# Fitting a nanobody to a FeoA-like domain

The chemical problem at this site is how to cover an exposed β-strand and the greasy side chains around it. The strand's backbone needs hydrogen-bond partners to replace any water a binder displaces, while nearby methionines and leucines call for nonpolar contact. The target is a ferrous iron transporter FeoA-like domain-containing protein from Eubacteriales, and the binder is a nanobody (VHH). All structures and effects here are computed, and none has been confirmed by experiment.

Target sequence: MNRPLSSIKKGSVVYIQNIESCSQCKHHLEEMGFIPGTPVEVCRCCNKGPLVVAIRGGKIMLGQEMARHIMVK

Starting nanobody: QVQLVESGGGLVQAGGSLRLSCAASGRTSSIQIYAWFRQAPGKEREFVAAVLGDGDPLYADSVKGRFTISRDNAKNTVFLQMNSLKPEDTAVYYCAASRSEIFALNLDNADYWGQGTQVTVSS

A model of the two together, with the target as the first chain:
Amino acid sequence: MNRPLSSIKKGSVVYIQNIESCSQCKHHLEEMGFIPGTPVEVCRCCNKGPLVVAIRGGKIMLGQEMARHIMVK
Amino acid sequence: QVQLVESGGGLVQAGGSLRLSCAASGRTSSIQIYAWFRQAPGKEREFVAAVLGDGDPLYADSVKGRFTISRDNAKNTVFLQMNSLKPEDTAVYYCAASRSEIFALNLDNADYWGQGTQVTVSS
Repeated sequence: MNRPLSSIKKGSVVYIQNIESCSQCKHHLEEMGFIPGTPVEVCRCCNKGPLVVAIRGGKIMLGQEMARHIMVK
Repeated sequence: QVQLVESGGGLVQAGGSLRLSCAASGRTSSIQIYAWFRQAPGKEREFVAAVLGDGDPLYADSVKGRFTISRDNAKNTVFLQMNSLKPEDTAVYYCAASRSEIFALNLDNADYWGQGTQVTVSS
């Protein structure tokens, strides 16, 4: 089942499915490693501020709105 | 398009406090993220703190509970209040800004950087 990355709880490892409704940001996100099949661990979530995720050995801070466009399973 | 100027650095004894300022000028309405980084001699630049819009700040584990990032949007100024300073906090502190809501904490990919301000914590 596909869920937005913004809904994933801290400590979960999920896998990138696709990026929706964000054509201008899609290329940038893919360059950062947000491509299908890539595992992502949510390191910080669920507050008013940005998410922090671990992807391809790096930590990425991203806004909740942008994370809503990143579908995972 | 955006210029960032840090101030407030200096020499302080361990346990002391400093308040850093970062004044932003130019097209500041496009900025989504303000951040502080630091670089000690012989080390890589490391993330200290960031804020996205008016949301809750993010801090590196090494400074959490001791440092506070804040903004004064009326003056386009970002602050870093540094308390309980340790010799390990000695570094050049850089203000950074990004137009994007995505920001790699381990990369130098901010859109704008200040020139840095020296903080030296003596034992």

Numbering runs sequentially along each chain, without an antibody scheme. Each round makes one swap in the template, meaning the best design so far, and is judged against it.

At the start, the nanobody's CDR3 runs along the target strand, with Glu101, Phe103 and Leu105 making backbone hydrogen bonds to target Gly63, Met61 and Lys59, respectively. Binder Ile102 reaches toward the target's helices. Ile33 in CDR1 and Ala50 and Leu58 in CDR2 gather around target Met61.

## CDR3 and CDR2 around the target strand

Round 1 puts valine in place of the binder's Ala110, which is predicted to be deleterious. This CDR3 alanine has no consistent contact with the target, yet with valine the complex cannot be modelled reliably. The contacts do not explain this, though a branched side chain might disturb the loop's own packing.

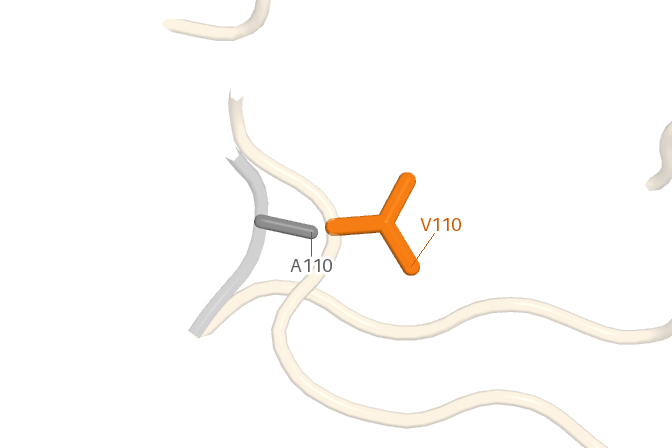
Valine in place of binder Ala110, with the old side chain gray and the new one orange; target residues, blue in these close-ups, are too distant to appear here. Throughout, dashed lines are the polar contacts of just the one model drawn; the discussion ignores those that don't recur across predictions.

Tryptophan in place of binder Glu101, in round 2, is also predicted to be deleterious. The glutamate pairs its backbone with target Gly63, whereas the variant has no dependable pose to inspect. A large, rigid indole may be hard to accommodate at this end of the strand.

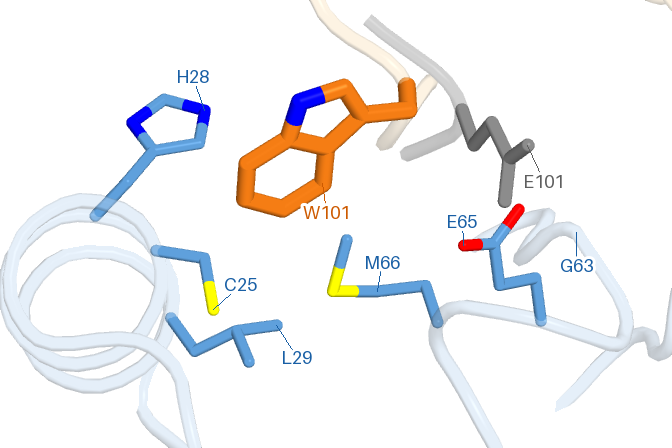
Tryptophan in place of binder Glu101, near target His28, Leu29, Gly63, Glu65 and Met66.

Round 3 moves to CDR2 with leucine in place of Asp56, and the predicted effect is deleterious. The aspartate's backbone hydrogen-bonds to target Arg44, while leucine lies against target Lys48 and Gly49 instead. Binder Leu105 picks up target Val52, but the Glu101 bond to target Gly63 and the Ile102 contact with target Ile60 disappear. A greasy residue at this polar edge seems to shift the whole fit.

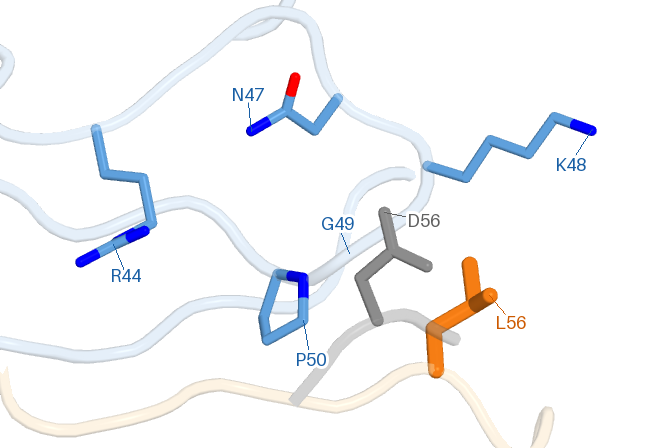
Leucine in place of binder Asp56, beside target Arg44, Lys48, Gly49 and Pro50.

In round 4, glutamine in place of binder Glu101 is predicted to be neutral. The backbone bond to target Gly63 survives. Glutamine keeps glutamate's shape without its charge, so together with the tryptophan result, this suggests that size and flexibility matter more here than charge.

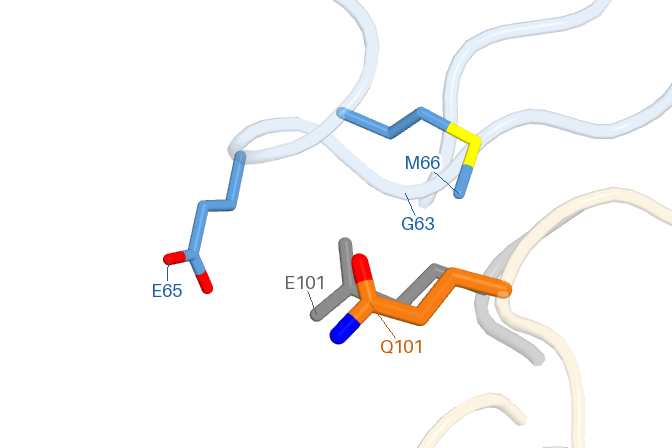
Glutamine in place of binder Glu101, with target Gly63, Glu65 and Met66.

For round 5, tyrosine in place of binder Leu52 is predicted to be deleterious. Leucine rests on target Pro50, but the tyrosine meets target Gly63, and binder Ile102 loses target Ile60. The ring probably intrudes where CDR3 needs to settle against the strand.

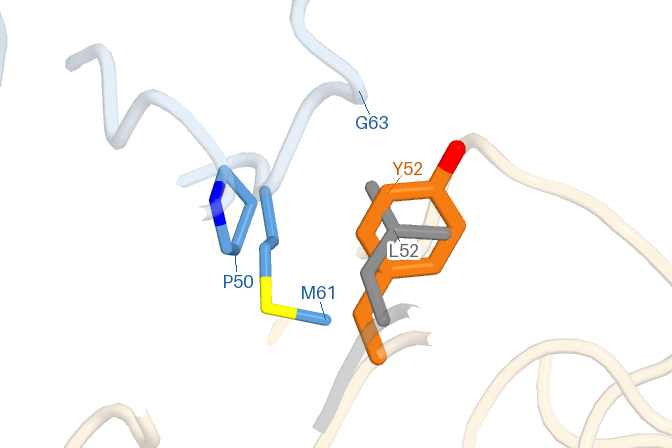
Tyrosine in place of binder Leu52, near target Pro50, Met61 and Gly63.

Round 6, lysine in place of binder Gly55, comes out neutral in the prediction. Either residue only grazes target Lys48 and Gly49, so the long side chain can presumably stay in solvent. Binder Leu52 leaves target Pro50 and binder Asp56 loses its bond to target Arg44, which suggests that neither contact is essential.

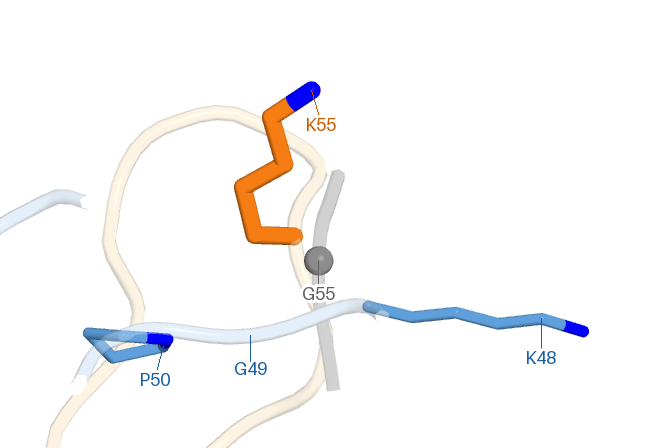
Lysine in place of binder Gly55, next to target Lys48, Gly49 and Pro50.

## The hydrophobic patch by the helices

Phenylalanine in place of binder Ile102, the swap in round 7, is predicted to be neutral. Isoleucine nestles among target His28, Leu29, Met32, Ile60, Leu62 and Met66, and the ring keeps all of these except Ile60. Flexible methionines may let the patch adjust to a larger occupant. The CDR2 contacts lost in round 6 drop out again.

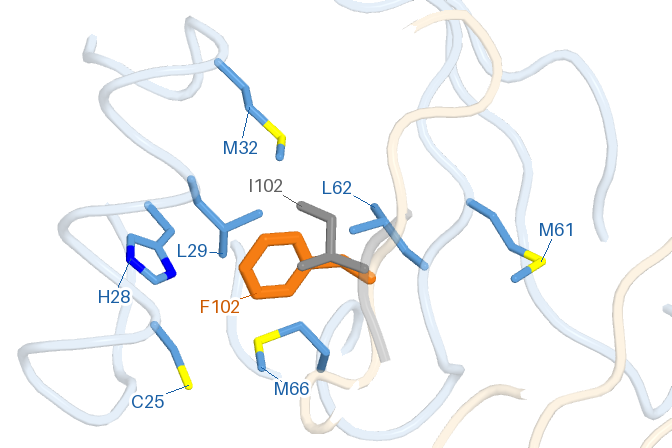
Phenylalanine in place of binder Ile102, among target His28, Leu29, Met32, Leu62 and Met66.

Round 8 goes smaller, with valine in place of Ile102, and is likewise predicted to be neutral. Valine touches the same target residues as phenylalanine, and binder Asp56 again loses its bond to target Arg44. The patch appears to accept hydrophobic side chains of several sizes. Neither swap is kept, so the starting design remains the template.

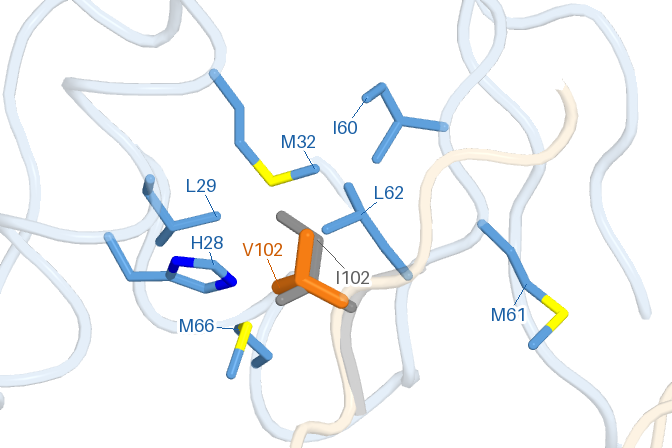
Valine in place of binder Ile102, among target His28, Leu29, Met32, Ile60, Leu62 and Met66.

## The CDR2 rim and the surroundings of target Met61

In round 9, threonine in place of binder Asp54 is predicted to be deleterious. Aspartate brushes target Lys48, while threonine makes no lasting contact. Binder Asp56 trades its bond to target Arg44 for contact with Gly49, and in CDR3, Leu105 gains target Val52 as Ile102 loses target Ile60. As in round 3, removing a negative charge near the target's basic residues may be part of the cost, although no salt bridge is modelled.

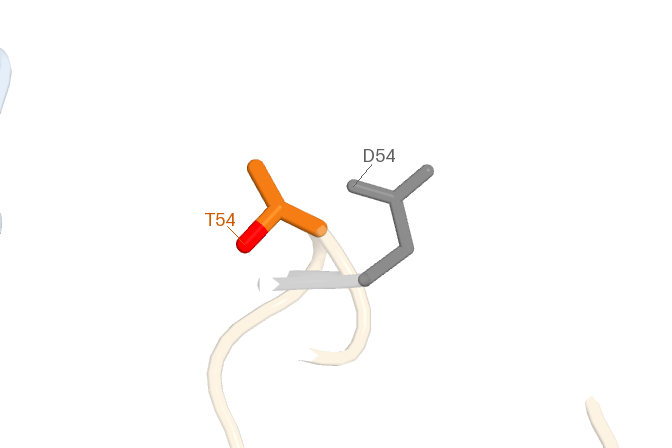
Threonine in place of binder Asp54, with the old binder laid onto the new pose and no target residue near enough to draw.

Serine in place of binder Leu105 gives round 10 a deleterious prediction. The backbone pairing with target Lys59 holds, and serine adds a hydrogen bond to that residue's backbone, but leucine's packing against the lysine is gone. Binder Ala50 and Phe103 also stop packing against target Met61, while binder Ala104 gains target Met32. The extra bond apparently cannot make up for the lost nonpolar cover.

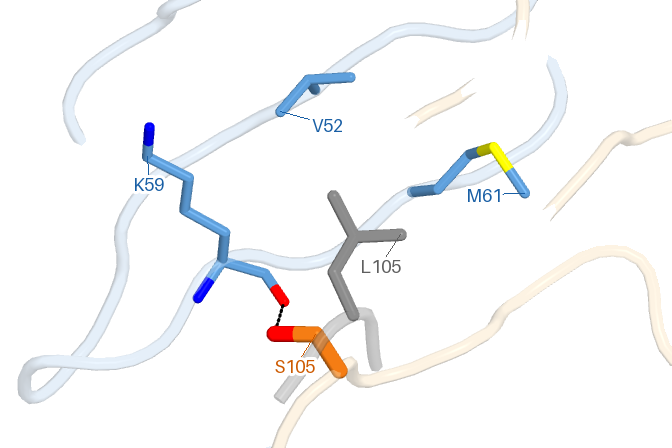
Serine in place of binder Leu105, with target Val52, Lys59 and Met61.

Round 11 puts leucine in place of binder Phe103, and this is predicted to be beneficial. The backbone bond to target Met61 remains, although the ring's packing against that methionine is lost, as is the contact of binder Leu52 with target Pro50. These losses do not explain a gain, but a smaller side chain may let CDR3 sit more comfortably. The Leu103 design becomes the template.

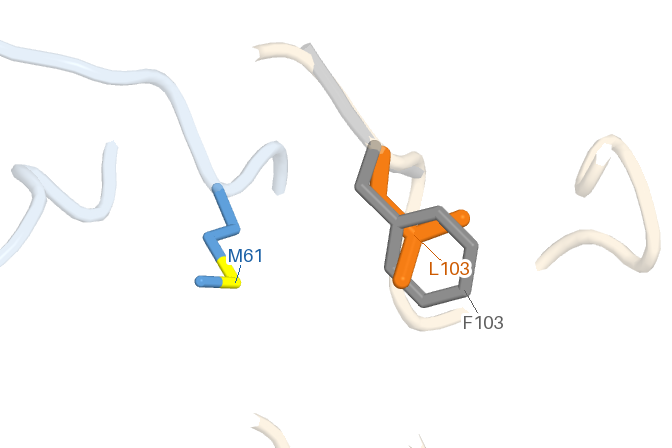
Leucine in place of binder Phe103, beside target Met61.

With serine in place of binder Leu58, round 12 is predicted to be strongly deleterious. Leucine spans target Arg44, Val52 and Met61, whereas serine only skims Cys45, Cys46, Val52 and Met61. The neighboring binder Pro57 also loses its backbone bond to target Arg44. A short polar side chain probably leaves this hydrophobic surface poorly covered.

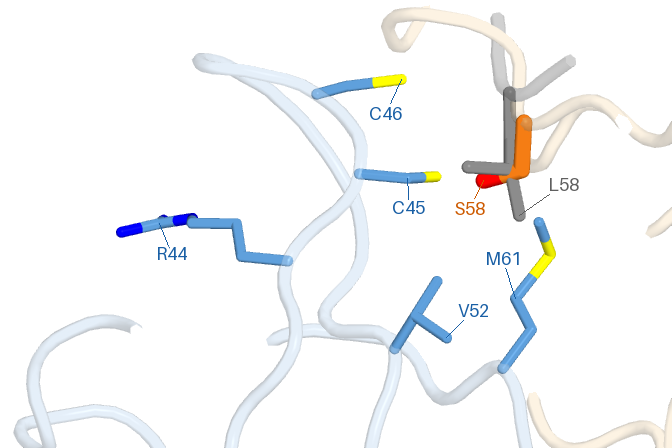
Serine in place of binder Leu58, facing target Arg44, Cys45, Cys46, Val52 and Met61.

## Both flanks of the strand

Round 13 repeats glutamine in place of binder Glu101 on the new template, and the prediction is again neutral. Both residues pair with target Gly63 and lie against Gly63 and Met66. Glutamine gives up a hydrogen bond to the Met66 backbone, while binder Ile102 gains contact with target His28. The charge still looks dispensable, and the template keeps its glutamate.

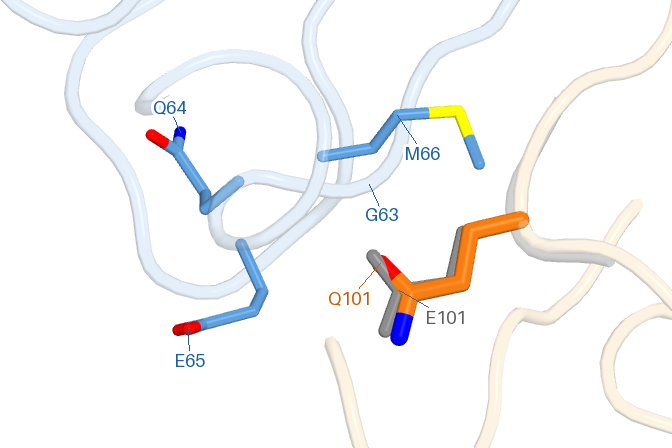
Glutamine in place of binder Glu101, alongside target Gly63, Gln64, Glu65 and Met66.

Phenylalanine in place of binder Leu52, in round 14, is predicted to be strongly deleterious. In this template, leucine sits at the fringe of target Pro50, Met61 and Gly63, and the ring presses onto Pro50 and Gly63. Since tyrosine also fares poorly here, aromatic bulk is a likelier culprit than tyrosine's hydroxyl.

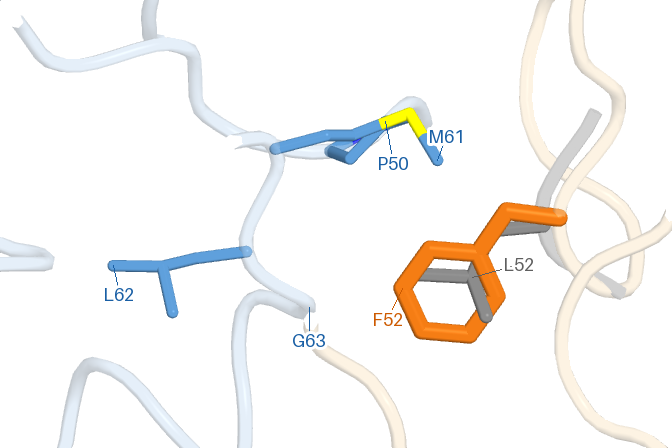
Phenylalanine in place of binder Leu52, near target Pro50, Met61, Leu62 and Gly63.

Round 15 tries methionine in place of binder Ala50, and the predicted effect is strongly deleterious. Both side chains contact target Met61, so the contacts alone offer no explanation. Alanine may simply leave the space that the target's methionine needs.

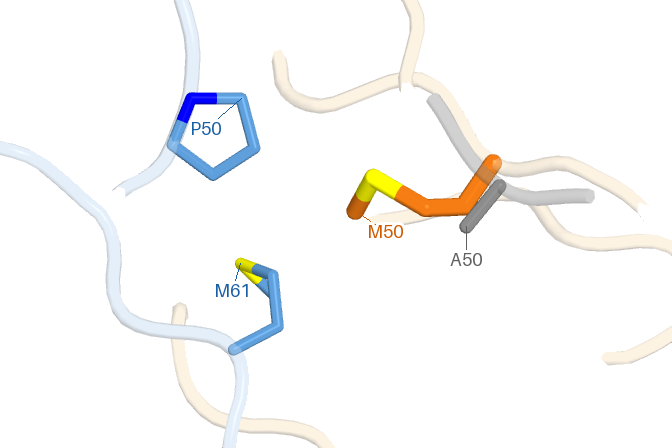
Methionine in place of binder Ala50, with target Pro50 and Met61.

In round 16, tyrosine in place of binder Ala104 is predicted to be deleterious. Alanine makes only glancing contact with target Met32, Lys59 and Ile60, while tyrosine lies against Met32 and Ile60 and hydrogen-bonds to the Met32 backbone. Binder Leu105 gains target Val52 and binder Asn106 bonds to the target's Lys59 backbone, but binder Pro57 loses its bond to target Arg44. Making room for the ring may compromise the fit elsewhere.

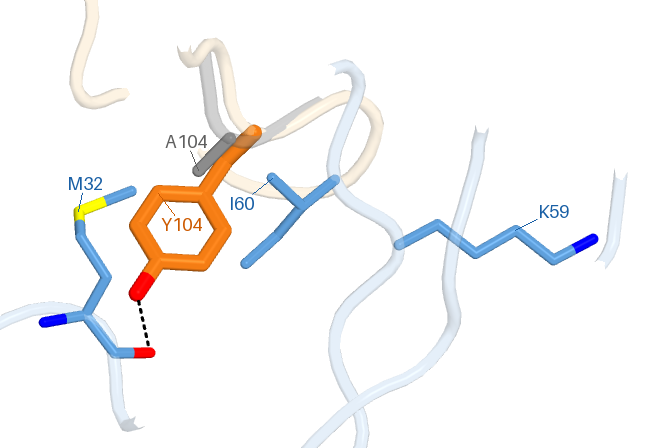
Tyrosine in place of binder Ala104, with target Met32, Lys59 and Ile60.

Round 17 puts serine in place of Ala104, which is predicted to be beneficial. Like alanine, serine only brushes target Met32, Lys59 and Ile60. Binder Ile102 gains target His28, and binder Asn106 hydrogen-bonds to the target's Lys59 backbone. Each of these also appears in a variant that brings no gain, so neither is a sufficient explanation. A small polar residue may help the loop settle without crowding it, and the swap is kept.

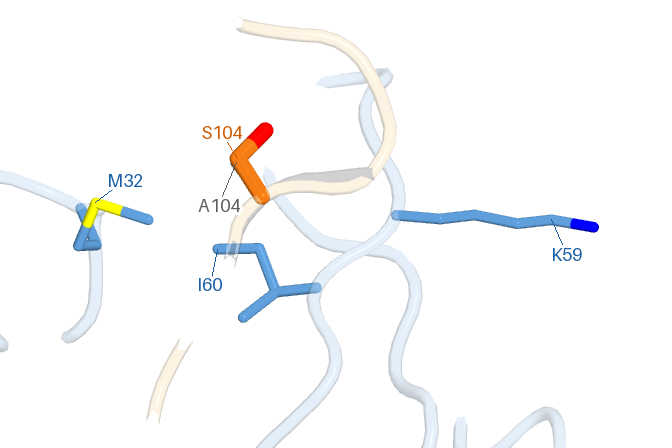
Serine in place of binder Ala104, with target Met32, Lys59 and Ile60.

## What this target wants

The best design carries leucine in place of Phe103 and serine in place of Ala104. It is predicted to be a large improvement on the start, with moderate confidence in the modelled interface.

Final nanobody: QVQLVESGGGLVQAGGSLRLSCAASGRTSSIQIYAWFRQAPGKEREFVAAVLGDGDPLYADSVKGRFTISRDNAKNTVFLQMNSLKPEDTAVYYCAASRSEILSLNLDNADYWGQGTQVTVSS

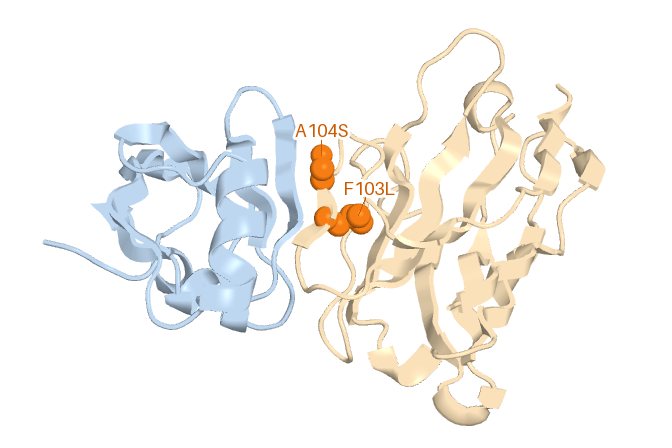
The final complex, with the target pale blue, the binder pale orange and the side chains changed from the start as orange spheres.

The predictions favor a CDR3 whose backbone pairs with target Gly63, Met61 and Lys59 through binder positions 101, 103 and 105, with Asn106 adding a bond to the Lys59 backbone. Position 101 takes glutamate or glutamine, and position 102 accepts isoleucine, valine or phenylalanine in the hydrophobic patch by the helices. Leucine is preferred to phenylalanine at 103, and a small residue, best of all serine among those tried, suits 104.

Around target Met61, where binder Ile33 also packs, the predictions favor leucines at 58 and 105 and a small alanine at 50. At the CDR2 rim, they favor keeping Asp54 and Asp56 near the target's basic residues, while position 55 tolerates lysine.

They argue against aromatic rings at 52, 101 and 104, methionine at 50, serine at 58 or 105, and valine at 110, even though that position lies away from the target. Across this site, extra contact is a poor guide, and the predictions favor side chains that cover the greasy surface without crowding the paired strands.